# Fitting an antibody to the helices of HPr

How does a binder grip a greasy surface that has polar groups scattered around it? The target here, an HPr family phosphocarrier protein from Pumilibacter, displays methionine, leucine and isoleucine on its helices, alongside histidine, glutamine and lysine. An antibody Fv has to cover the hydrophobic side chains without leaving the polar ones stranded.

Target sequence: MVFKETAVGRVFTHTDAQQIVGRCMRYDSEITFEMGTKKINGKSLMGVISMALKSDDVVTVIAKGDDQEDALAAAVKMLSAKHPE

Starting Fv: VH: DVQLQESGPSLVKPSQTLSLTCSVTGDSVTSNVWSWIRKFPGNRLEYMGYVLPRGGTYYNPSLKSRISITRDTSKNQYYLDLNSVTTEDTATYYCANGGLAYWGQGTLVTVSA VL: DIVLTQSPATLSVTPGNSVSLSCRASQSVYNKLHWYQQKSHESPRLLIKAASTLASGIPSRFSGSGSGTDFTLSINSVETEDFGMYFCQQDFGLPLTFGGGTKLEIK

Here is the predicted structure of the unmutated complex.
């Protein structure tokens, strides 16, 4: 498995959560977002919404699977982005 | 073990505000996402909205800003207010967690003149 | 909104026989499709999560299959306790939406 710590780039609305979950769904790897003691499935819409992500929150992304490097990179890019796509 | 229980009036007159309480045990209202769902006569289920651990909300656009979901962290409760009700708001109302794995028993609210 | 269409509306079955219930989504929801059972005067009970994963405590005669837009709940060898309503529900997009339900009743 692979992991990387990143700072969240902006306040995430429910629309932002839908976008990151939709992107994570394109990968076969398991994707986990850790913040503090919470471990959230990156493919769970209500899970990601529950994180209430905002600028400078620190999240560890964990990916495990055949495409784990690509999954990790995509998730980190979306979490750290300063602007919506 | 998370448990949820709805409470409130069973009869509301048209144009009034429908107000319900969900009491949560086994978890904190500040630790999870909490939802309201309703089931109309005829078995149609409608997701109404949620409140986040930090108090942010989402409301189904179908409710046209008539809905408010609030909470009282000291009582470990969250609430539904639905304004300007009509007979079309007659339904069984459920509280549930964000993942919809734990549901209250449901409470029937009839809107009738 | 993502519309979920369940068929049939009513399914009559003799206990011991097997049945399949259909749910079709108006757009792909990937595997973010869940199944619930609801008996009279009870709250919904989660049966299958993520299209095919059996929820905790649910008998193995229940199974789910499908992805994208077409999903199936199967009940192998229906028991008398299985009669009631069955709903599919998606959590790929907001608002969360439910299918119209299938009533499973004794033949």
């Amino acid at each position: 498995m692979v992991f990387k710590e990143t700072a969240v780039g902006r306040v995430f609305t429910h629309t932002d959560a839908q976008q990151i979950v939709g992107r994570c769904m394109r990968y076969d790897s398991e994707i986990t977002f850790e913040m503090g003691t919470k471990k959230i499935n990156g493919k769970s819409l209500m899970g990601v919404i529950s994180m209430a992500l905002k600028s400078d929150d620190v999240v560890t992304v964990i990916a495990k699977g055949d495409d784990q490097e690509d999954a990790l990179a995509a998730a980190v890019k979306m979490l750290s982005a300063k602007h919506p796509e | 073990d998370v448990q949820l229980q709805e409470s409130g009036p069973s009869l509301v007159k048209p144009s009034q505000t429908l107000s319900l309480t969900c009491s949560v045990t086994g978890d904190s209202v500040t630790s999870n996402v909490w939802s309201w769902i309703r089931k109309f006569p005829g078995n149609r289920l409608e997701y109404m909205g949620y409140v986040l651990p930090r108090g942010g909300t989402y409301y189904n656009p179908s409710l046209k800003s008539r809905i408010s979901i609030t909470r009282d962290t000291s009582k470990n409760q969250y609430y539904l207010d639905l304004n300007s009700v009509t007979t079309e708001d007659t339904a069984t109302y459920y509280c549930a967690n964000g993942g919809l794995a734990y549901w209250g028993q449901g409470t029937l609210v009839t809107v009738s003149a | 909104d993502i519309v979920l269409t369940q068929s049939p509306a009513t399914l009559s079955v003799t206990p011991g026989n097997s049945v399949s219930l259909s749910c079709r989504a108006s757009q792909s929801v990937y595997n973010k499709l869940h199944w619930y059972q609801q008996k009279s005067h009870e709250s919904p009970r989660l049966l299958i999560k993520a299209a095919s994963t059996l929820a905790s405590g649910i008998p193995s005669r229940f199974s789910g299959s499908g992805s994208g837009t077409d999903f199936t709940l199967s009940i192998n060898s229906v028991e008398t306790e299985d009669f009631g309503m069955y709903f599919c529900q998606q959590d790929f997009g907001l608002p969360l939406t439910f299918g119209g339900g299938t009533k499973l009743e004794i033949k």

All structures here are models, so read every effect on binding as a prediction, not a measurement. Residues are numbered sequentially along each chain, not by an antibody numbering scheme. Each step is compared with the current lead, the best design so far.

## Step 1: light-chain G93K

Problem: What does G to K at position 93, in CDR-L3, do?

Solution: Predicted affinity is higher, and the mutation is kept. Glycine only grazes target Q18 and L45, whereas lysine rests against Q18, plausibly adding contact through its long side chain. Heavy-chain R54 also gains contact with target A52.

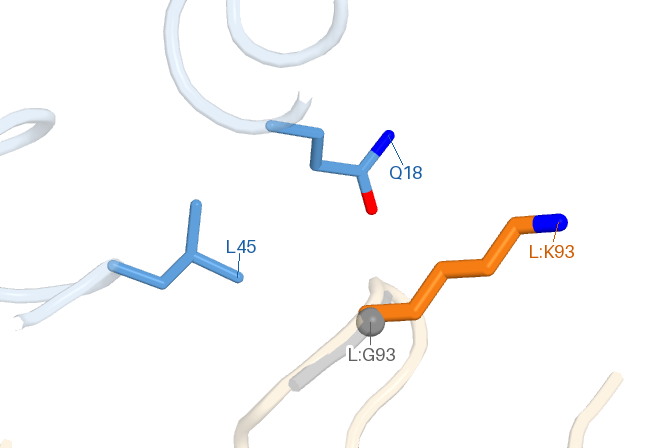
Light-chain G93K near target Q18 and L45, with the old side chain gray, the new one orange and target residues blue. The close-ups each come from a single predicted structure, whose polar contacts are dashed; a bond that most other predictions lack is treated as absent in the text.

## Step 2: heavy-chain Y58T

Problem: How does Y to T at position 58, in CDR-H2, fare?

Solution: The variant is predicted to bind worse and is dropped. Both side chains contact target H14, but threonine probably offers the histidine less surface than an aromatic ring does. New light-chain contacts with target K43, L45 and I49 do not compensate.

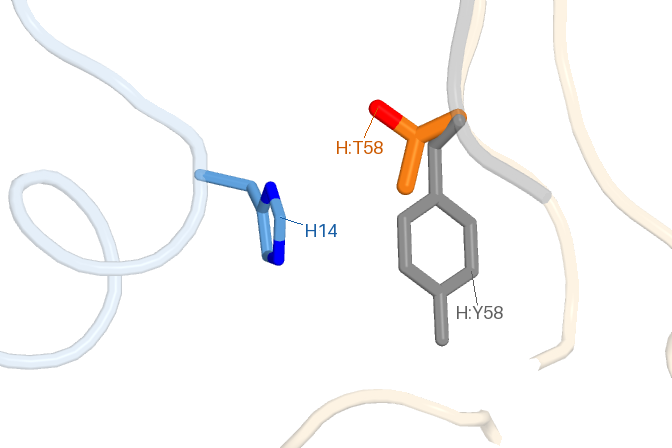
Heavy-chain Y58T beside target H14.

## Step 3: heavy-chain G98A

Problem: What follows from G to A at position 98, in CDR-H3?

Solution: Predicted affinity is about the same, so glycine stays. The added methyl turns a glancing contact with target M46 into real packing. Elsewhere, light-chain K32 gains packing against target K43, while heavy-chain R54 loses it against target A52.

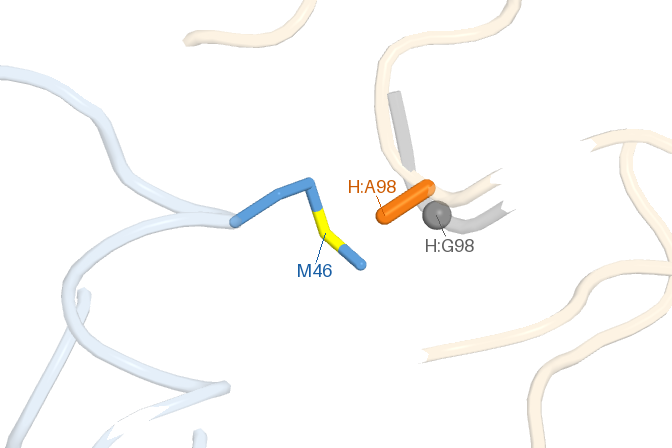
Heavy-chain G98A beside target M46.

## Step 4: heavy-chain Y50P

Problem: What is the effect of Y to P at position 50, in CDR-H2?

Solution: It comes out behind in the prediction. Tyrosine spans target M46 and I49, while proline reaches only M46. The lost coverage may outweigh gains elsewhere, including new hydrogen bonds to target K38 and the backbone of M51. The current lead stands.

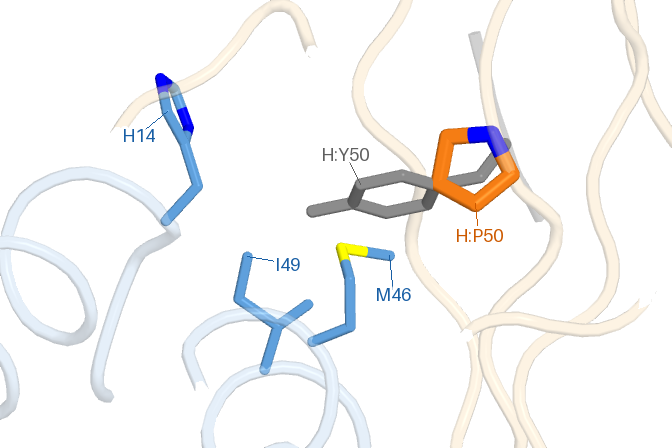
Heavy-chain Y50P with target H14, M46 and I49.

## Step 5: light-chain F92L

Problem: Does F to L at position 92, in CDR-L3, matter?

Solution: The prediction is essentially level, and phenylalanine is retained. Its ring lies against target G22, whereas leucine just brushes Q18, M25 and L45. That contact with G22 therefore seems dispensable, at least with another hydrophobic residue in place.

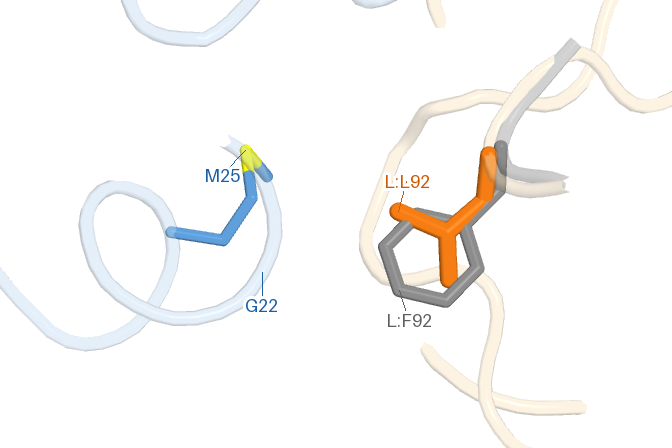
Light-chain F92L near target G22 and M25.

## Step 6: heavy-chain Y50L

Problem: Where does Y to L at position 50 leave the design?

Solution: Predicted affinity is lower, so tyrosine stays. Like proline, leucine holds target M46 but lets go of I49. Heavy-chain P53 and light-chain L96 pick up target S50 and M46, respectively, yet hydrophobic character alone appears insufficient to replace the ring.

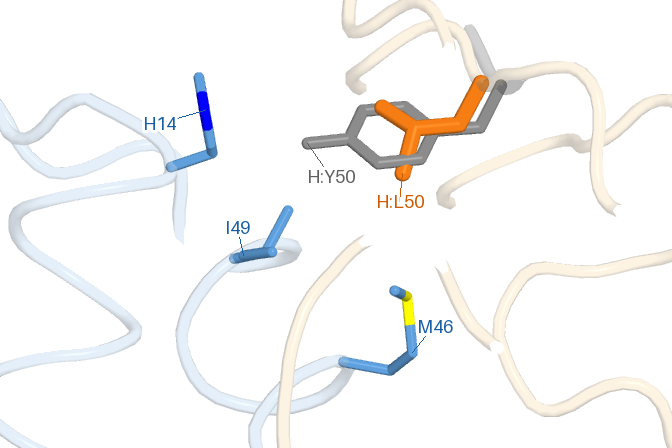
Heavy-chain Y50L with target H14, M46 and I49.

## Step 7: heavy-chain Y50E

Problem: What happens with Y to E at position 50?

Solution: The mutation is computed to be strongly unfavorable and is discarded. The model finds no reliable binding arrangement, so glutamate's contacts are unknown. It may put a charge beside target M46 and I49 without finding a polar partner.

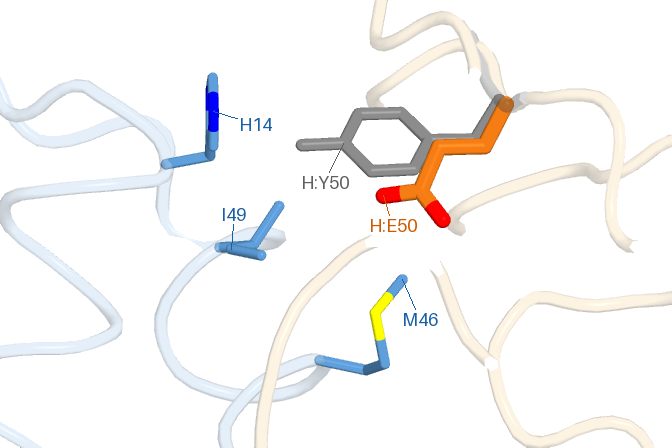
Heavy-chain Y50E laid onto the earlier design's pose, with target H14, M46 and I49.

## Step 8: heavy-chain R54G

Problem: How does R to G at position 54, in CDR-H2, play out?

Solution: This design comes out ahead in the prediction and becomes the current lead. Arginine lies against target A52 and K54 and hydrogen-bonds to the A52 backbone, but also brings its positive charge close to that of K54. Glycine makes no lasting contact. Relief from repulsion plausibly outweighs the lost interactions, though added loop flexibility could also contribute.

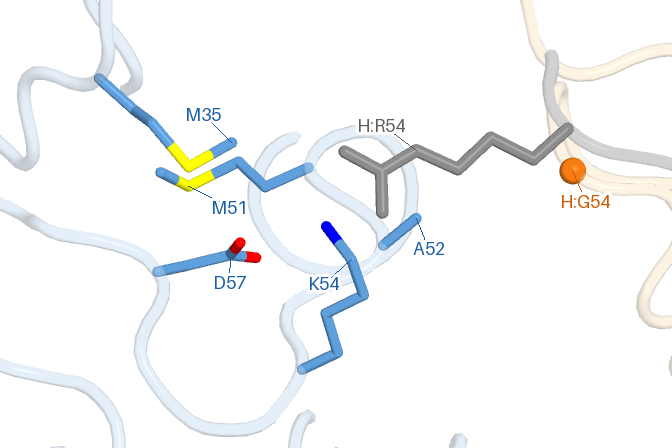
Heavy-chain R54G near target M51, A52 and K54.

## Step 9: light-chain L94Q

Problem: What comes of L to Q at position 94, in CDR-L3?

Solution: The variant is predicted to bind far worse, and leucine remains. Leucine sits against target H14 while its backbone hydrogen-bonds to Q18. With glutamine, the placement of the antibody becomes uncertain. Since glutamine has the same backbone groups, the loss of a nonpolar side chain is the likelier cause.

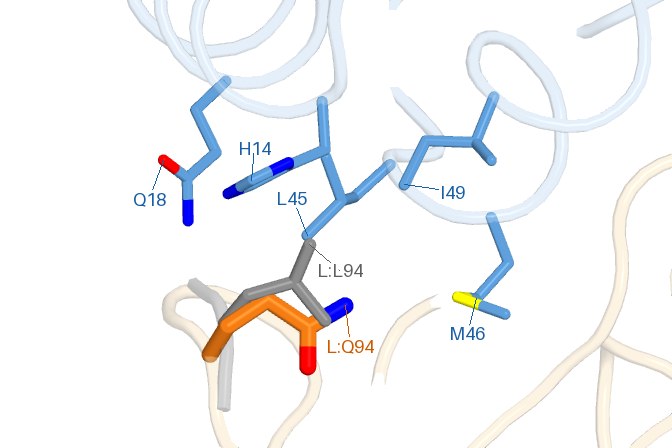
Light-chain L94Q with target H14, Q18, L45, M46 and I49.

## Step 10: light-chain D91N

Problem: What does D to N at position 91, in CDR-L3, change?

Solution: The swap is computed to be unfavorable and is not kept. Aspartate skims target L45, and asparagine skims L45 and M46. Heavy-chain V33 even gains packing against target M46. These contacts do not explain the decline.

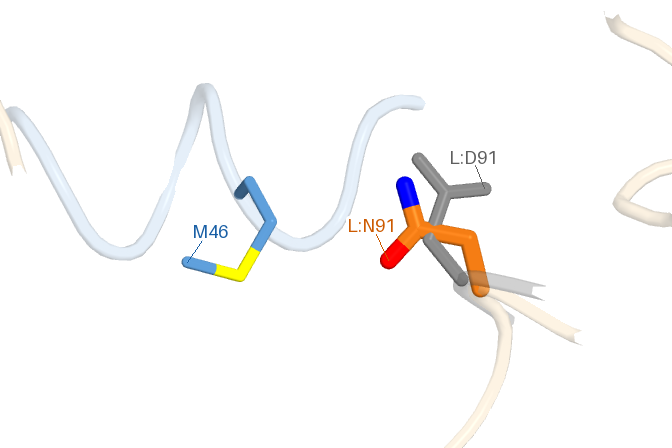
Light-chain D91N near target M46.

## Step 11: light-chain D91F

Problem: And what about D to F at position 91?

Solution: Predicted affinity is much lower, so aspartate stays. Despite its size, phenylalanine makes only the same faint contact with target L45. Both replacements remove a negative charge, which may support the loop or the local electrostatics, but the contacts cannot confirm this.

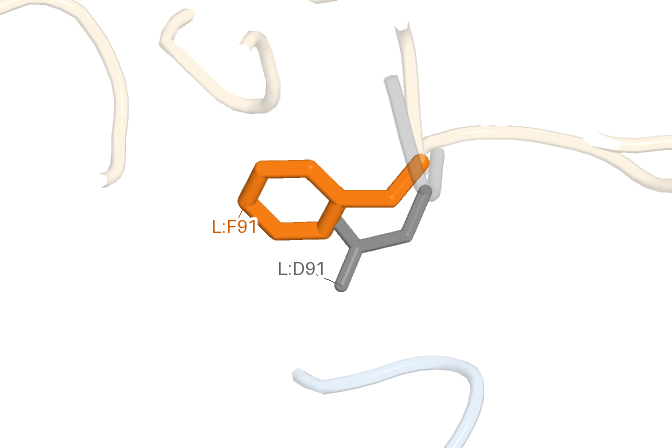
Light-chain D91F, with no target residue close enough to be drawn.

## Step 12: light-chain K32W

Problem: How does the design respond to K to W at position 32, in CDR-L1?

Solution: It falls far behind in the prediction, and lysine is retained. Lysine contacts target M25 and K43 and hydrogen-bonds to the K43 backbone. Tryptophan keeps both interactions with K43 but trades M25 for S44. Although contacts appear elsewhere, the rigid ring may suit this spot less well than a slender, flexible chain.

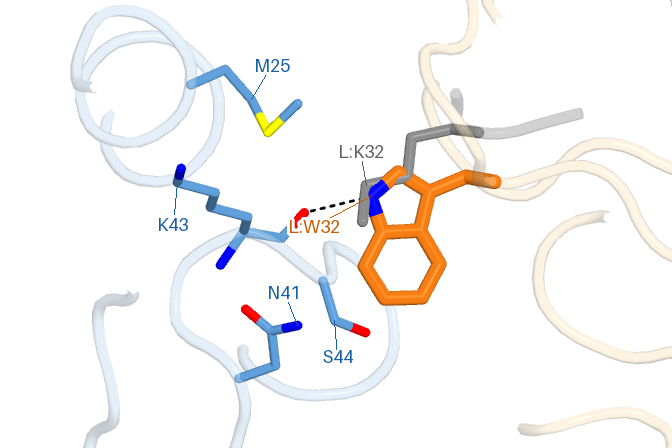
Light-chain K32W among target M25, N41, K43 and S44.

## Step 13: heavy-chain Y58N

Problem: What is the result of Y to N at position 58?

Solution: The antibody is predicted to bind much worse, leaving the current lead unchanged. Asparagine still meets target H14, and light-chain L94 adds packing against target Q18 and L45. Together with the threonine result, this suggests that H14 is better served by a broad ring than by a small polar group.

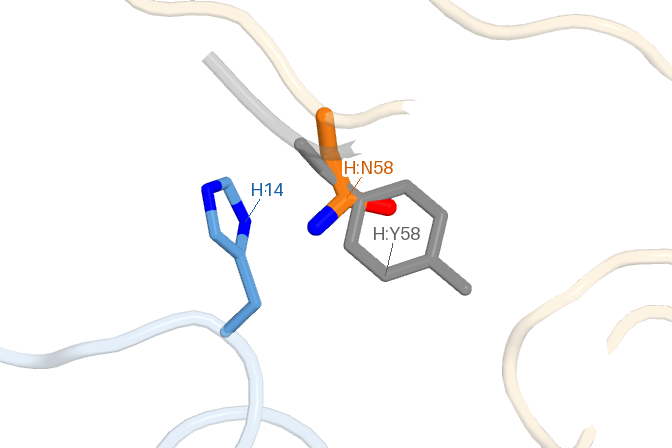
Heavy-chain Y58N beside target H14.

## Step 14: light-chain F92H

Problem: Does F to H at position 92 make a difference?

Solution: Predicted affinity drops, so phenylalanine stays. In the current lead it only brushes target M25 and L45, and histidine is similarly marginal against Q18 and L45. Such faint contacts explain little, but the tolerance for leucine hints that hydrophobicity matters more here than a ring.

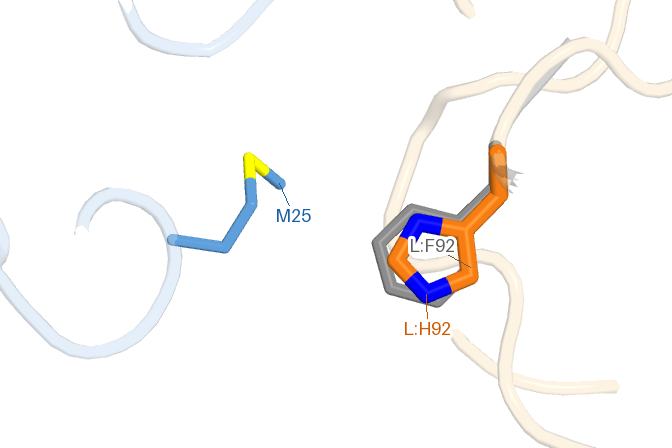
Light-chain F92H near target M25.

## Step 15: heavy-chain L52D

Problem: What does L to D at position 52, in CDR-H2, bring?

Solution: The mutation is computed to be favorable and joins the current lead. Leucine presses against target I49, which aspartate scarcely reaches. However, heavy-chain V33 now contacts target M46 and I49, and heavy-chain P53 contacts target S50. The smaller residue may let its neighbors settle closer to the helix.

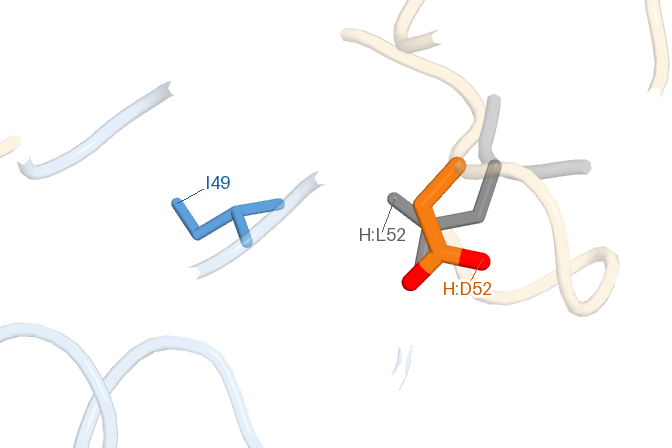
Heavy-chain L52D beside target I49.

## Step 16: heavy-chain Y50D

Problem: How does Y to D at position 50 compare?

Solution: The two designs are roughly tied in the prediction, and tyrosine is kept. Aspartate gives up target M46 and I49 but hydrogen-bonds to H14. Heavy-chain D52 also meets target H14, while heavy-chain V33 loses target M46. The hydrogen bond may offset the lost packing. Because the loop has changed since step 7, this is not a clean comparison with glutamate.

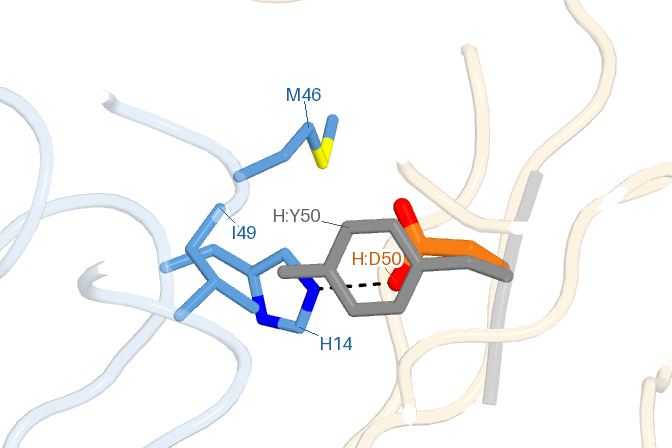
Heavy-chain Y50D with target H14, M46 and I49.

## The resulting design

The best design carries light-chain G93K with heavy-chain R54G and L52D. It is predicted to bind far better than the starting Fv, and its interface is modeled with confidence.

Final Fv: VH: DVQLQESGPSLVKPSQTLSLTCSVTGDSVTSNVWSWIRKFPGNRLEYMGYVDPGGGTYYNPSLKSRISITRDTSKNQYYLDLNSVTTEDTATYYCANGGLAYWGQGTLVTVSA VL: DIVLTQSPATLSVTPGNSVSLSCRASQSVYNKLHWYQQKSHESPRLLIKAASTLASGIPSRFSGSGSGTDFTLSINSVETEDFGMYFCQQDFKLPLTFGGGTKLEIK

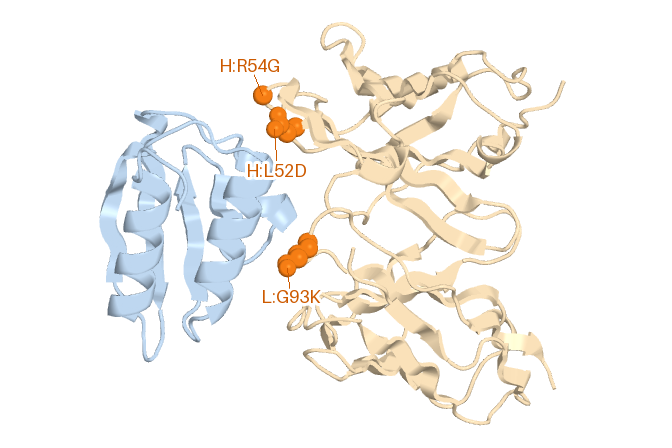
The whole final complex, with the target pale blue, the binder pale orange and side chains that differ from the start as orange spheres.

## What this target wants from a binder

The predictions favor nonpolar coverage of target M46 and I49, supplied by heavy-chain V33 and Y50, with light-chain L96 also on M46. Aspartate is the only tested substitute at heavy-chain position 50 that breaks even, apparently by bonding to target H14. That histidine is best flanked by aromatic heavy-chain Y58 and aliphatic light-chain L94, which also contacts target L45 and Q18.

Around this core, light-chain Y30 and K32 cover target M25, with the lysine bonding to the target K43 backbone. In CDR-L3, the models prefer aspartate at position 91, a hydrophobic residue at 92 and lysine over glycine at 93. In CDR-H2, they favor aspartate at 52 and glycine at 54, with P53 resting on target S50 and A52.

The predictions argue against arginine near target K54, bulky rings at light-chain positions 32 and 91, polar replacements for heavy-chain Y58 or light-chain L94, and proline, leucine or especially glutamate at heavy-chain position 50. Extra contacts alone are a poor guide, since several variants gain them and still lose predicted affinity.